# Substitutions at the interface of a nanobody and a bacterial COQ10 START domain protein

The starting design is a nanobody (VHH) modelled against a bacterial coenzyme Q-binding protein COQ10 START domain-containing protein, which it meets mainly through CDR2 and CDR3.

Target sequence: MGTSLKEIWPGASRKSDCMAAKGHSGEWRSTRYCVRQKMPTVDTSIWIEAPLEKVYAIAKESEAYPEYMKDVQSVTPVERDGNRLVADWVGVVPQFLLKVRWRQEEVWDDATTSSKFRQLEGDYDQMDGAWTFREENGGTRFDQTMSYEYNVPTLGPLVKKVIHGIVRKNLENIGDAIKARAEAK

Starting nanobody: DVQLVESGGGLVQPGGSLRLSCAASGFTSSLAVMGWFRQAPGKEREFIGAILILYDITYYAVSEKGRFTISRDNSKNTLYLQMNSLRPEDTAVYYCAAASYASPDLDSPSSFDYWGQGTLVTVSS

Backbone model:
């Protein structure tokens, strides 16, 4: 049985900073500042030598990912409503013998050939992202962006850097796998 | 199995520089982490730093103040430790270490499965 990221580096909750300022009279002023901490974000981009429609169709079949993505162990549908899918995901991080588990909502937009996804519950404290697919130079440009919050206590920048690297490699592997499948005969 | 062989130790004057090498052989494609430790006489083995190979992330002990740099030559399966501005308190046996999987205790000796024989570094006038 694999180990989750929280079991390895258990985190403390990091709350968004939102504060009210007191004025000269000691009363709360109507001006409110919410200092929003920027969640770590990973962006990847890959060009795929295949038609947009083919790449989009392959990417949309997330239930098939375990068949050809080494980092995706399972995708188990919970609810499907048109272009909206809720599924339980199990990903693996082989170098740490870790499993990462979450319930994901993904919503596909065929008119813009894009999707948005987010964690409903799971190992991240927050996670959301978007995929876009566009025609480019006779092939398809696949862009991924993912923002996440993983509450790490004062463990310092090393753990944050490692988690960021794990996420980036996962997104790169997804892009590579979709590319390989789309370019195969 | 993986074998690790350190080289490059020796006598160096204070303020000098030295580069250590660690040659890895055997099933090196399975390695997830390689790193450096040292042990001065009468002291516990001390973590210096390591590299997470898949992610190409180097990291160092909190006590490290930027005098040491870890690098790796993937084509030769060789890990390096560049040591600058050496001081007498850097005198120690330096060990290369590796593991097939990374562990939550990124800087603990128990997180490493393979160890070299060590190479002695002496910093003295």
């Amino acid at each position: 049985m694999g180990t989750s990221l929280k079991e390895i580096w258990p985190g403390a909750s990091r709350k968004s900073d939102c504060m009210a300022a007191k004025g000269h009279s000691g009363e709360w002023r109507s001006t409110r500042y919410c200092v929003r901490q920027k969640m770590p974000t990973v962006d990847t981009s890959i060009w795929i030598e295949a038609p947009l429609e083919k790449v989009y169709a392959i990417a949309k079949e997330s239930e098939a990912y375990p068949e050809y993505m080494k980092d995706v162990q399972s995708v188990t549908p919970v609810e499907r409503d048109g272009n909206r899918l809720v599924a339980d995901w199990v990903g693996v991080v082989p170098q740490f013998l870790l499993k990462v588990r979450w319930r994901q909502e993904e919503v596909w937009d065929d008119a813009t050939t894009s999707s948005k996804f987010r964690q409903l519950e799971g190992d991240y404290d927050q996670m959301d992202g978007a995929w876009t697919f566009r025609e480019e130079n006779g092939g398809t440009r696949f862009d991924q962006t993912m923002s996440y919050e993983y509450n790490v206590p004062t463990l310092g920048p090393l753990v944050k850097k490692v988690i960021h690297g794990i996420v980036r490699k996962n997104l790169e592997n997804i892009g590579d796998a979709i590319k390989a499948r789309a370019e195969a005969k | 199995d993986v074998q690790l062989v350190e080289s490059g130790g020796g006598l160096v004057q204070p303020g000098g520089s030295l580069r250590l090498s660690c040659a890895a052989s055997g099933f090196t494609s399975s390695l997830a982490v390689m790193g450096w430790f040292r042990q001065a006489p009468g002291k516990e083995r001390e973590f210096i730093g390591a590299i997470l190979i898949l992610y190409d992330i180097t990291y160092y002990a909190v006590s490290e103040k930027g005098r040491f740099t870890i690098s790796r030559d993937n084509s030769k399966n060789t890990l390096y430790l560049q040591m600058n501005s050496l001081r007498p308190e850097d005198t120690a046996v330096y060990y290369c270490a590796a593991a097939s999987y990374a562990s939550p205790d990124l800087d603990s000796p128990s997180s490493f499965d393979y160890w070299g024989q060590g190479t002695l570094v002496t910093v003295s006038s």

Numbering is sequential along each chain and follows no antibody scheme. In CDR2, L52 rests on target F96 and V162, L54 on Q95, Y55 on I166 and K169, I57 on G165, and Y59 on L158. In CDR3, Y101 meets target L97, P104 meets I8, and L106 meets W9, F96 and L158. Binder A102 lies against target F96 and shares a backbone hydrogen bond with Q95, which A32 of CDR1 also touches.

Structures and outcomes are computed, not measured, and express how a prediction rates each mutant's interface. Each mutant carries binder substitutions made on the best design so far, called the reference.

## A102F and L106G

The A102F, L106G mutant ranks worse than the starting design and cannot be placed reliably. Phenylalanine may crowd the backbone bond to target Q95, while glycine removes the side chain that met W9, F96 and L158.

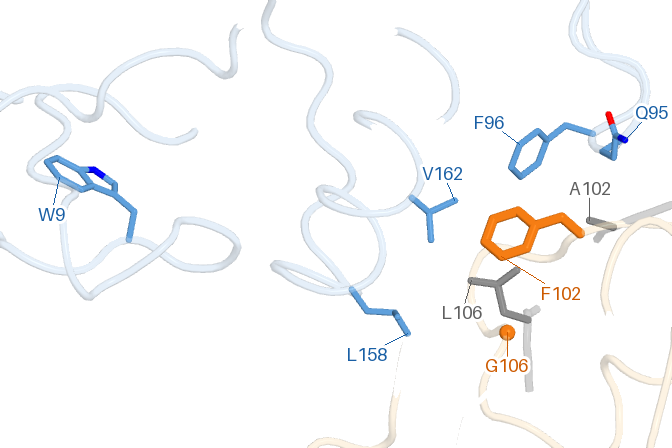
A102F and L106G near target Q95, F96 and L158, with old side chains gray, new ones orange and target residues blue. Dashes in these pictures mark polar contacts in a single prediction; the discussion ignores those that don't recur across predictions.

## Y55D and I57V

Y55D with I57V comes out far behind, with no dependable binding mode. Both side chains shrink and one gains a charge, which probably weakens packing on the target helix at G165, I166 and K169.

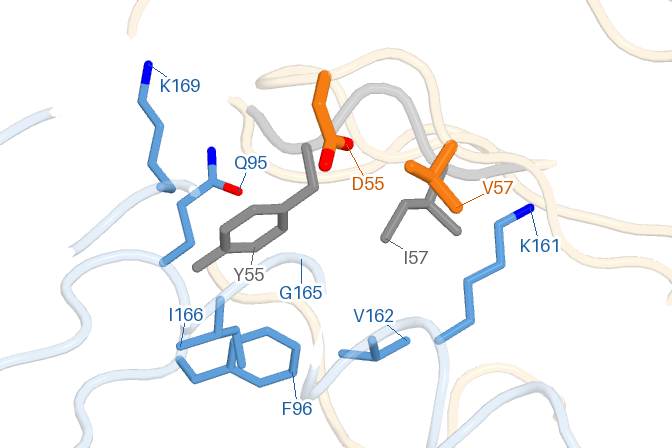
Y55D and I57V, overlaid on the earlier pose near target G165, I166 and K169.

## Y55F, I57F and S103N

Together, Y55F, I57F and S103N rank far worse, and the pose is uncertain. Binder S103 only grazed target F96, so the lost tyrosine hydroxyl or added bulk against target G165 seems a likelier cause.

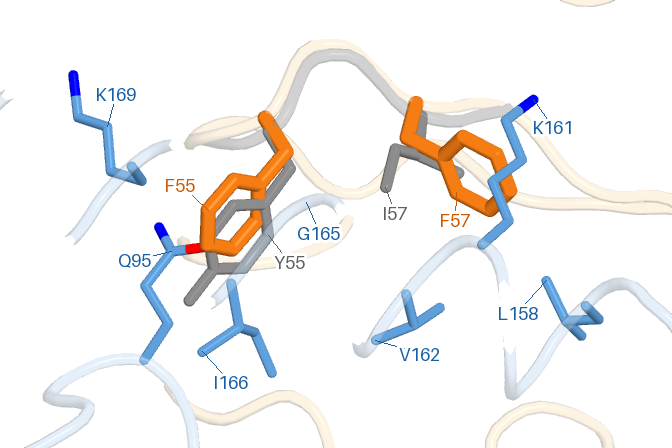
Y55F and I57F, overlaid on the earlier pose near target V162, G165 and I166.

## Y101H and S103R

Y101H with S103R ranks better and becomes the reference. Local contacts do not explain this: histidine still meets target L97, and arginine only grazes F96. Elsewhere, binder Y55 gains hydrogen bonds to target D71 and N170, and binder D107 reaches target L158, suggesting an indirect benefit.

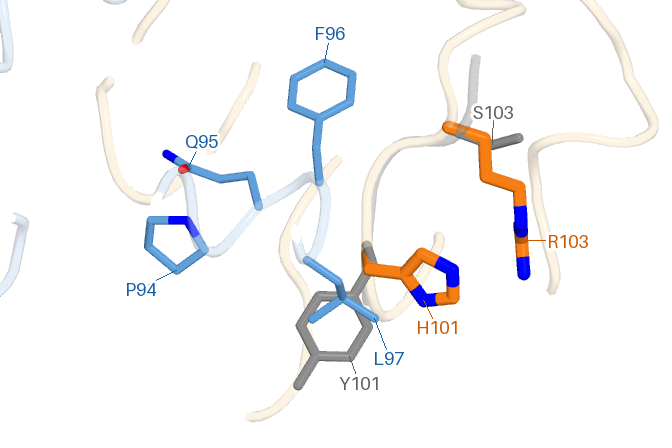
Y101H and S103R beside target F96 and L97.

## L54D, H101Y and A102F

The combination of L54D, H101Y and A102F falls behind in the prediction. The aspartate hydrogen bonds to target Q95, the tyrosine meets L97, and the phenylalanine keeps the backbone bond. However, binder Y55 loses its new hydrogen bonds and L106 leaves target F96, perhaps displaced by the added ring at 102.

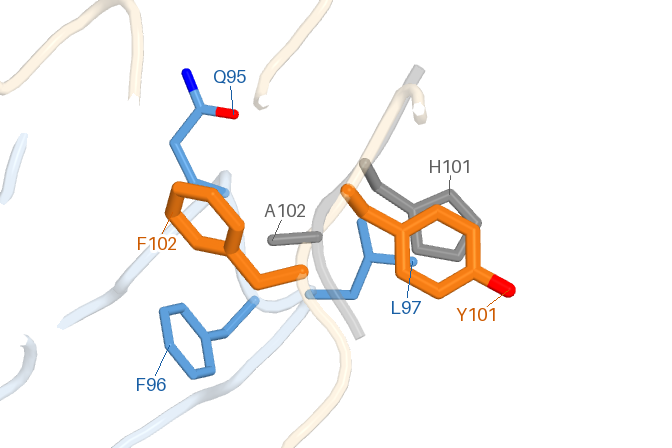
A102F and H101Y beside target Q95, F96 and L97.

## P104W and L106I

P104W with L106I comes out ahead, and both are carried forward. Where proline only brushed target F96, tryptophan packs against F96, L98, V159 and I163. Isoleucine keeps the leucine's partners, so burial of the large ring is the likelier source of the gain, though it is not tested alone.

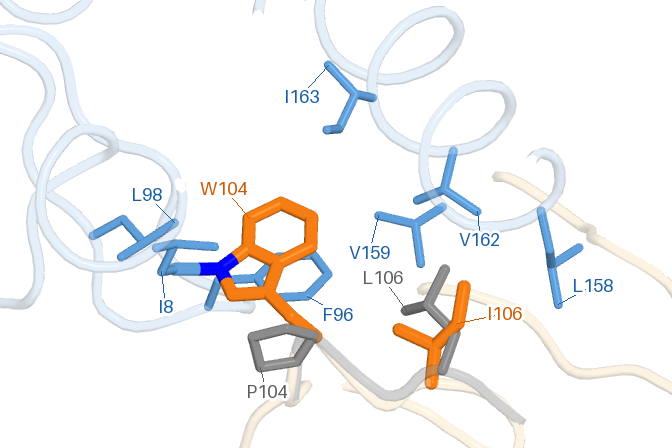
P104W and L106I near target F96, V159 and I163, with the old binder overlaid on the new pose.

## L54Y, H101E and I106L

With L54Y, H101E and I106L, the mutant ranks better and replaces the reference. Tyrosine retains packing against target P94 and Q95, adding hydrogen bonds to D71 and N173 and a backbone bond to Q95. Positions 101 and 106 keep their partners. Binder W104 reaches target W9, while binder L52 and Y55 give up some contacts, so no single cause stands out.

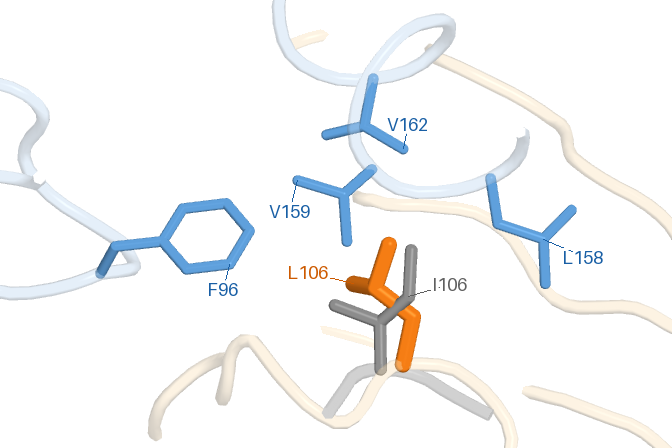
I106L among target F96, L158, V159 and V162.

## A32S, Y54D and A102L

A32S, Y54D and A102L put the mutant far behind, without a trustworthy pose. All three positions adjoined target Q95. Leucine may be too bulky where the backbones meet, but the lost tyrosine bonds and more polar serine could also contribute.

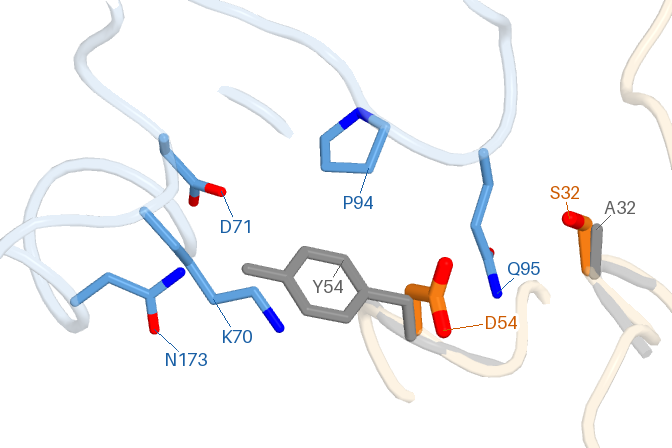
Y54D and A32S, overlaid on the earlier pose near target D71, Q95 and N173.

## A32V and D107G

A32V with D107G ranks about level, so the reference stays. Valine meets target Q95 as alanine did, while glycine gives up target L158. That contact appears dispensable, unless the two effects cancel.

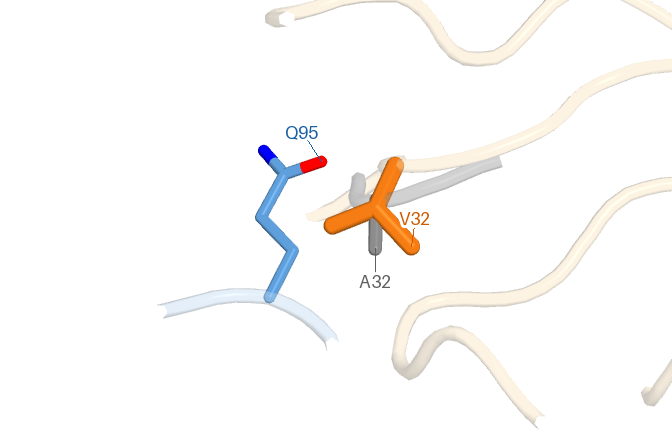
A32V beside target Q95.

## Y54D and Y59W

The Y54D, Y59W mutant comes out ahead and becomes the reference. Aspartate loses the tyrosine's hydrogen bonds and only skims target Q95 and K169. Tryptophan offers target L158 and V162 a broader nonpolar face. Binder L52 gains target Q95 and I166, and binder Y55 regains Q95, although W104 leaves target L98. Better packing may outweigh the lost polar bonds.

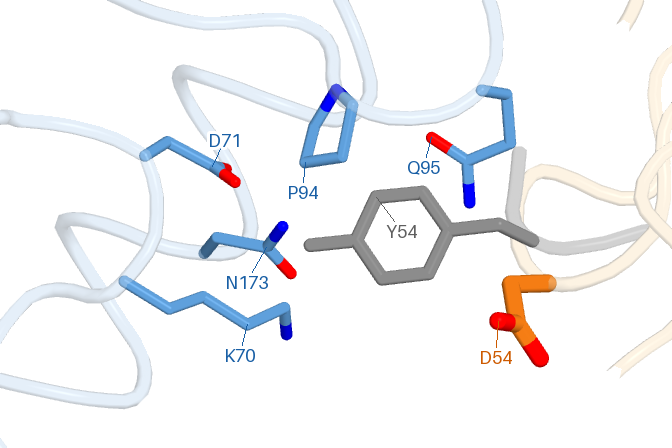
Y54D near target D71, Q95 and N173.

## L52I, W59Y and L106G

L52I, W59Y and L106G rank far worse, leaving the binder's placement unresolved. Glycine cannot cover target F96, L158, V159 and V162 as leucine did. The smaller ring at 59 and altered branching at 52 may compound that loss.

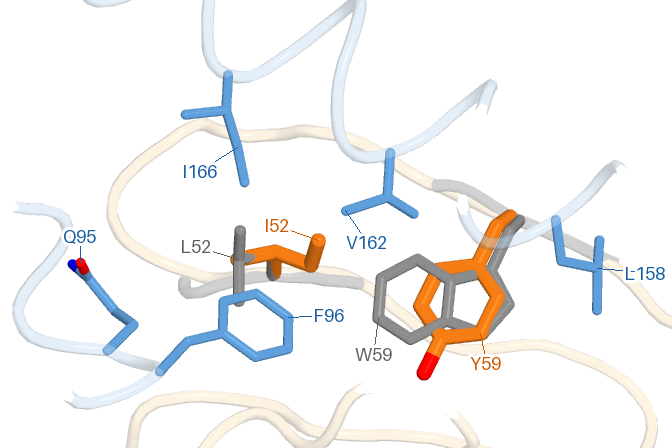
W59Y and L52I, overlaid on the earlier pose near target F96, L158 and V162.

## W59Y and W104P

The reversions W59Y and W104P come out far behind, with no reliable pose. Proline removes the ring spanning target L5, W9, F96, V159 and I163. Both restored residues occur in the starting design, so the intervening substitutions may have increased reliance on the tryptophans.

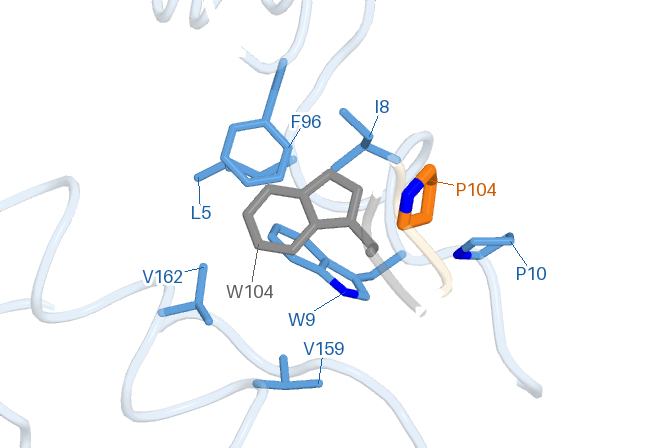
W104P near target L5, W9, F96 and V159.

## I53S and W104I

Pairing I53S with W104I ranks far worse. Serine gains a backbone hydrogen bond to target Q95, but isoleucine at 104 scarcely reaches target T154, L155 and V159. Hydrophobic character without tryptophan's reach appears insufficient.

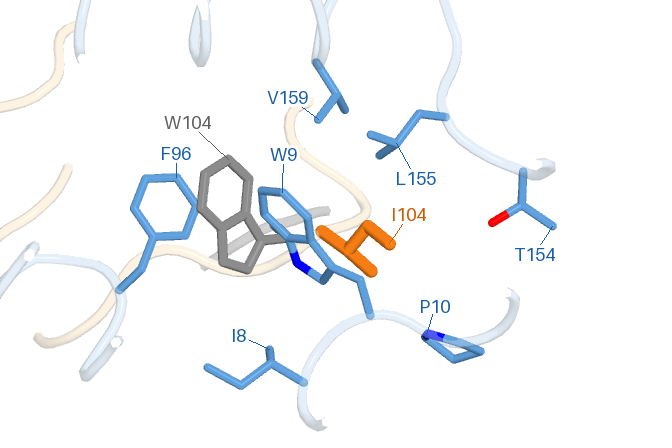
W104I near target W9, F96, L155 and V159.

## A32S, W59Y and L106G

The mutant bearing A32S, W59Y and L106G finishes far behind and has no settled pose. It shares W59Y and L106G with an earlier large loss, which points to reduced packing around target L158 and V162 without clearing the serine.

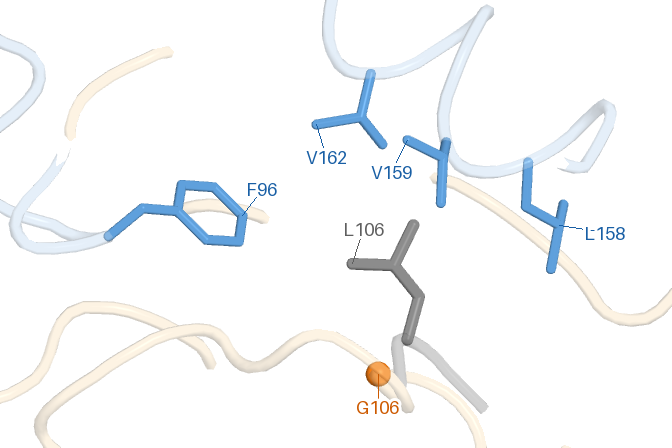
L106G, overlaid on the earlier pose near target F96, L158, V159 and V162.

## L52I and E101R

L52I with E101R ranks worse. Isoleucine keeps target Q95 and F96 but loses I166, and binder I57 leaves target V162. Branching nearer the backbone may fit less well. Arginine still meets target L97, although its reversed charge could also matter.

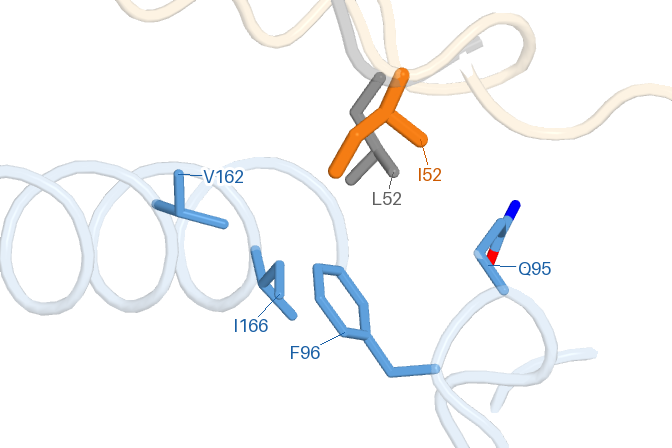
L52I beside target Q95, F96 and I166.

## R103S and W104A

R103S and W104A leave the mutant far behind in the prediction. Position 103 remains marginal to the interface, whereas alanine at 104 merely brushes target V159. Loss of the tryptophan's packing is the probable cause.

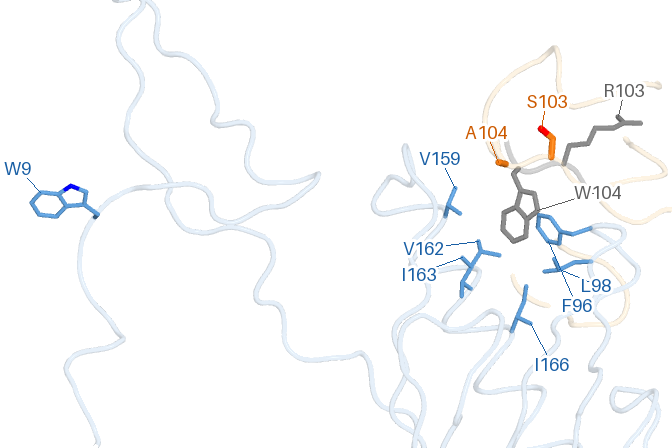
W104A and R103S near target W9, F96, V159 and I163.

## Y55T and I57V

Y55T with I57V ranks far worse and cannot be positioned with confidence. Tyrosine lay against target V93, Q95, I166 and K169 and hydrogen bonded to N170, while isoleucine covered V162, G165 and I166. The shorter replacements probably cannot span these surfaces.

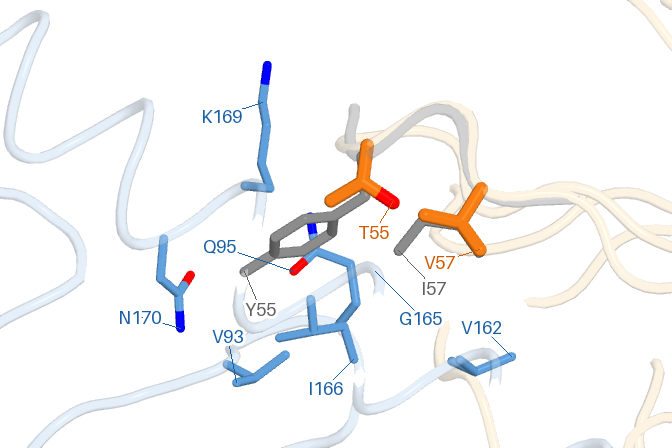
Y55T and I57V, overlaid on the earlier pose near target V93, I166 and N170.

## The resulting design

The best design is the Y54D, Y59W mutant, which differs from the start by L54D, Y59W, Y101E, S103R and P104W. It ranks far better than the start, and its interface is predicted with confidence.

Final nanobody: DVQLVESGGGLVQPGGSLRLSCAASGFTSSLAVMGWFRQAPGKEREFIGAILIDYDITWYAVSEKGRFTISRDNSKNTLYLQMNSLRPEDTAVYYCAAASEARWDLDSPSSFDYWGQGTLVTVSS

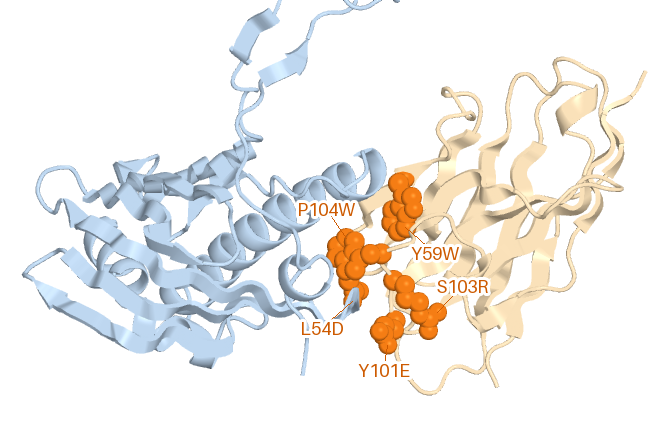
The final complex, with the target pale blue, the binder pale orange and side chains that differ from the start as orange spheres.

## What the predictions favor

The predictions favor broad hydrophobic coverage of target F96 and the helical face from L158 to I166. In CDR3, this means tryptophan at 104, reaching target L5 and W9, and leucine or isoleucine at 106. A small alanine at 102 accompanies the backbone bond to target Q95. In CDR2, the favored set is L52, I57, W59 and Y55, whose ring packs while it hydrogen bonds to target N170. Binder positions 54, 101 and 103 accept varied side chains, including charged ones.

Because substitutions come in groups, these individual preferences are inferred. The predictions disfavor mutants with a smaller residue at 104, glycine at 106, bulk at 102, isoleucine at 52, or joint replacement of Y55 and I57, and they give little support for trading hydrophobic packing for added hydrogen bonds.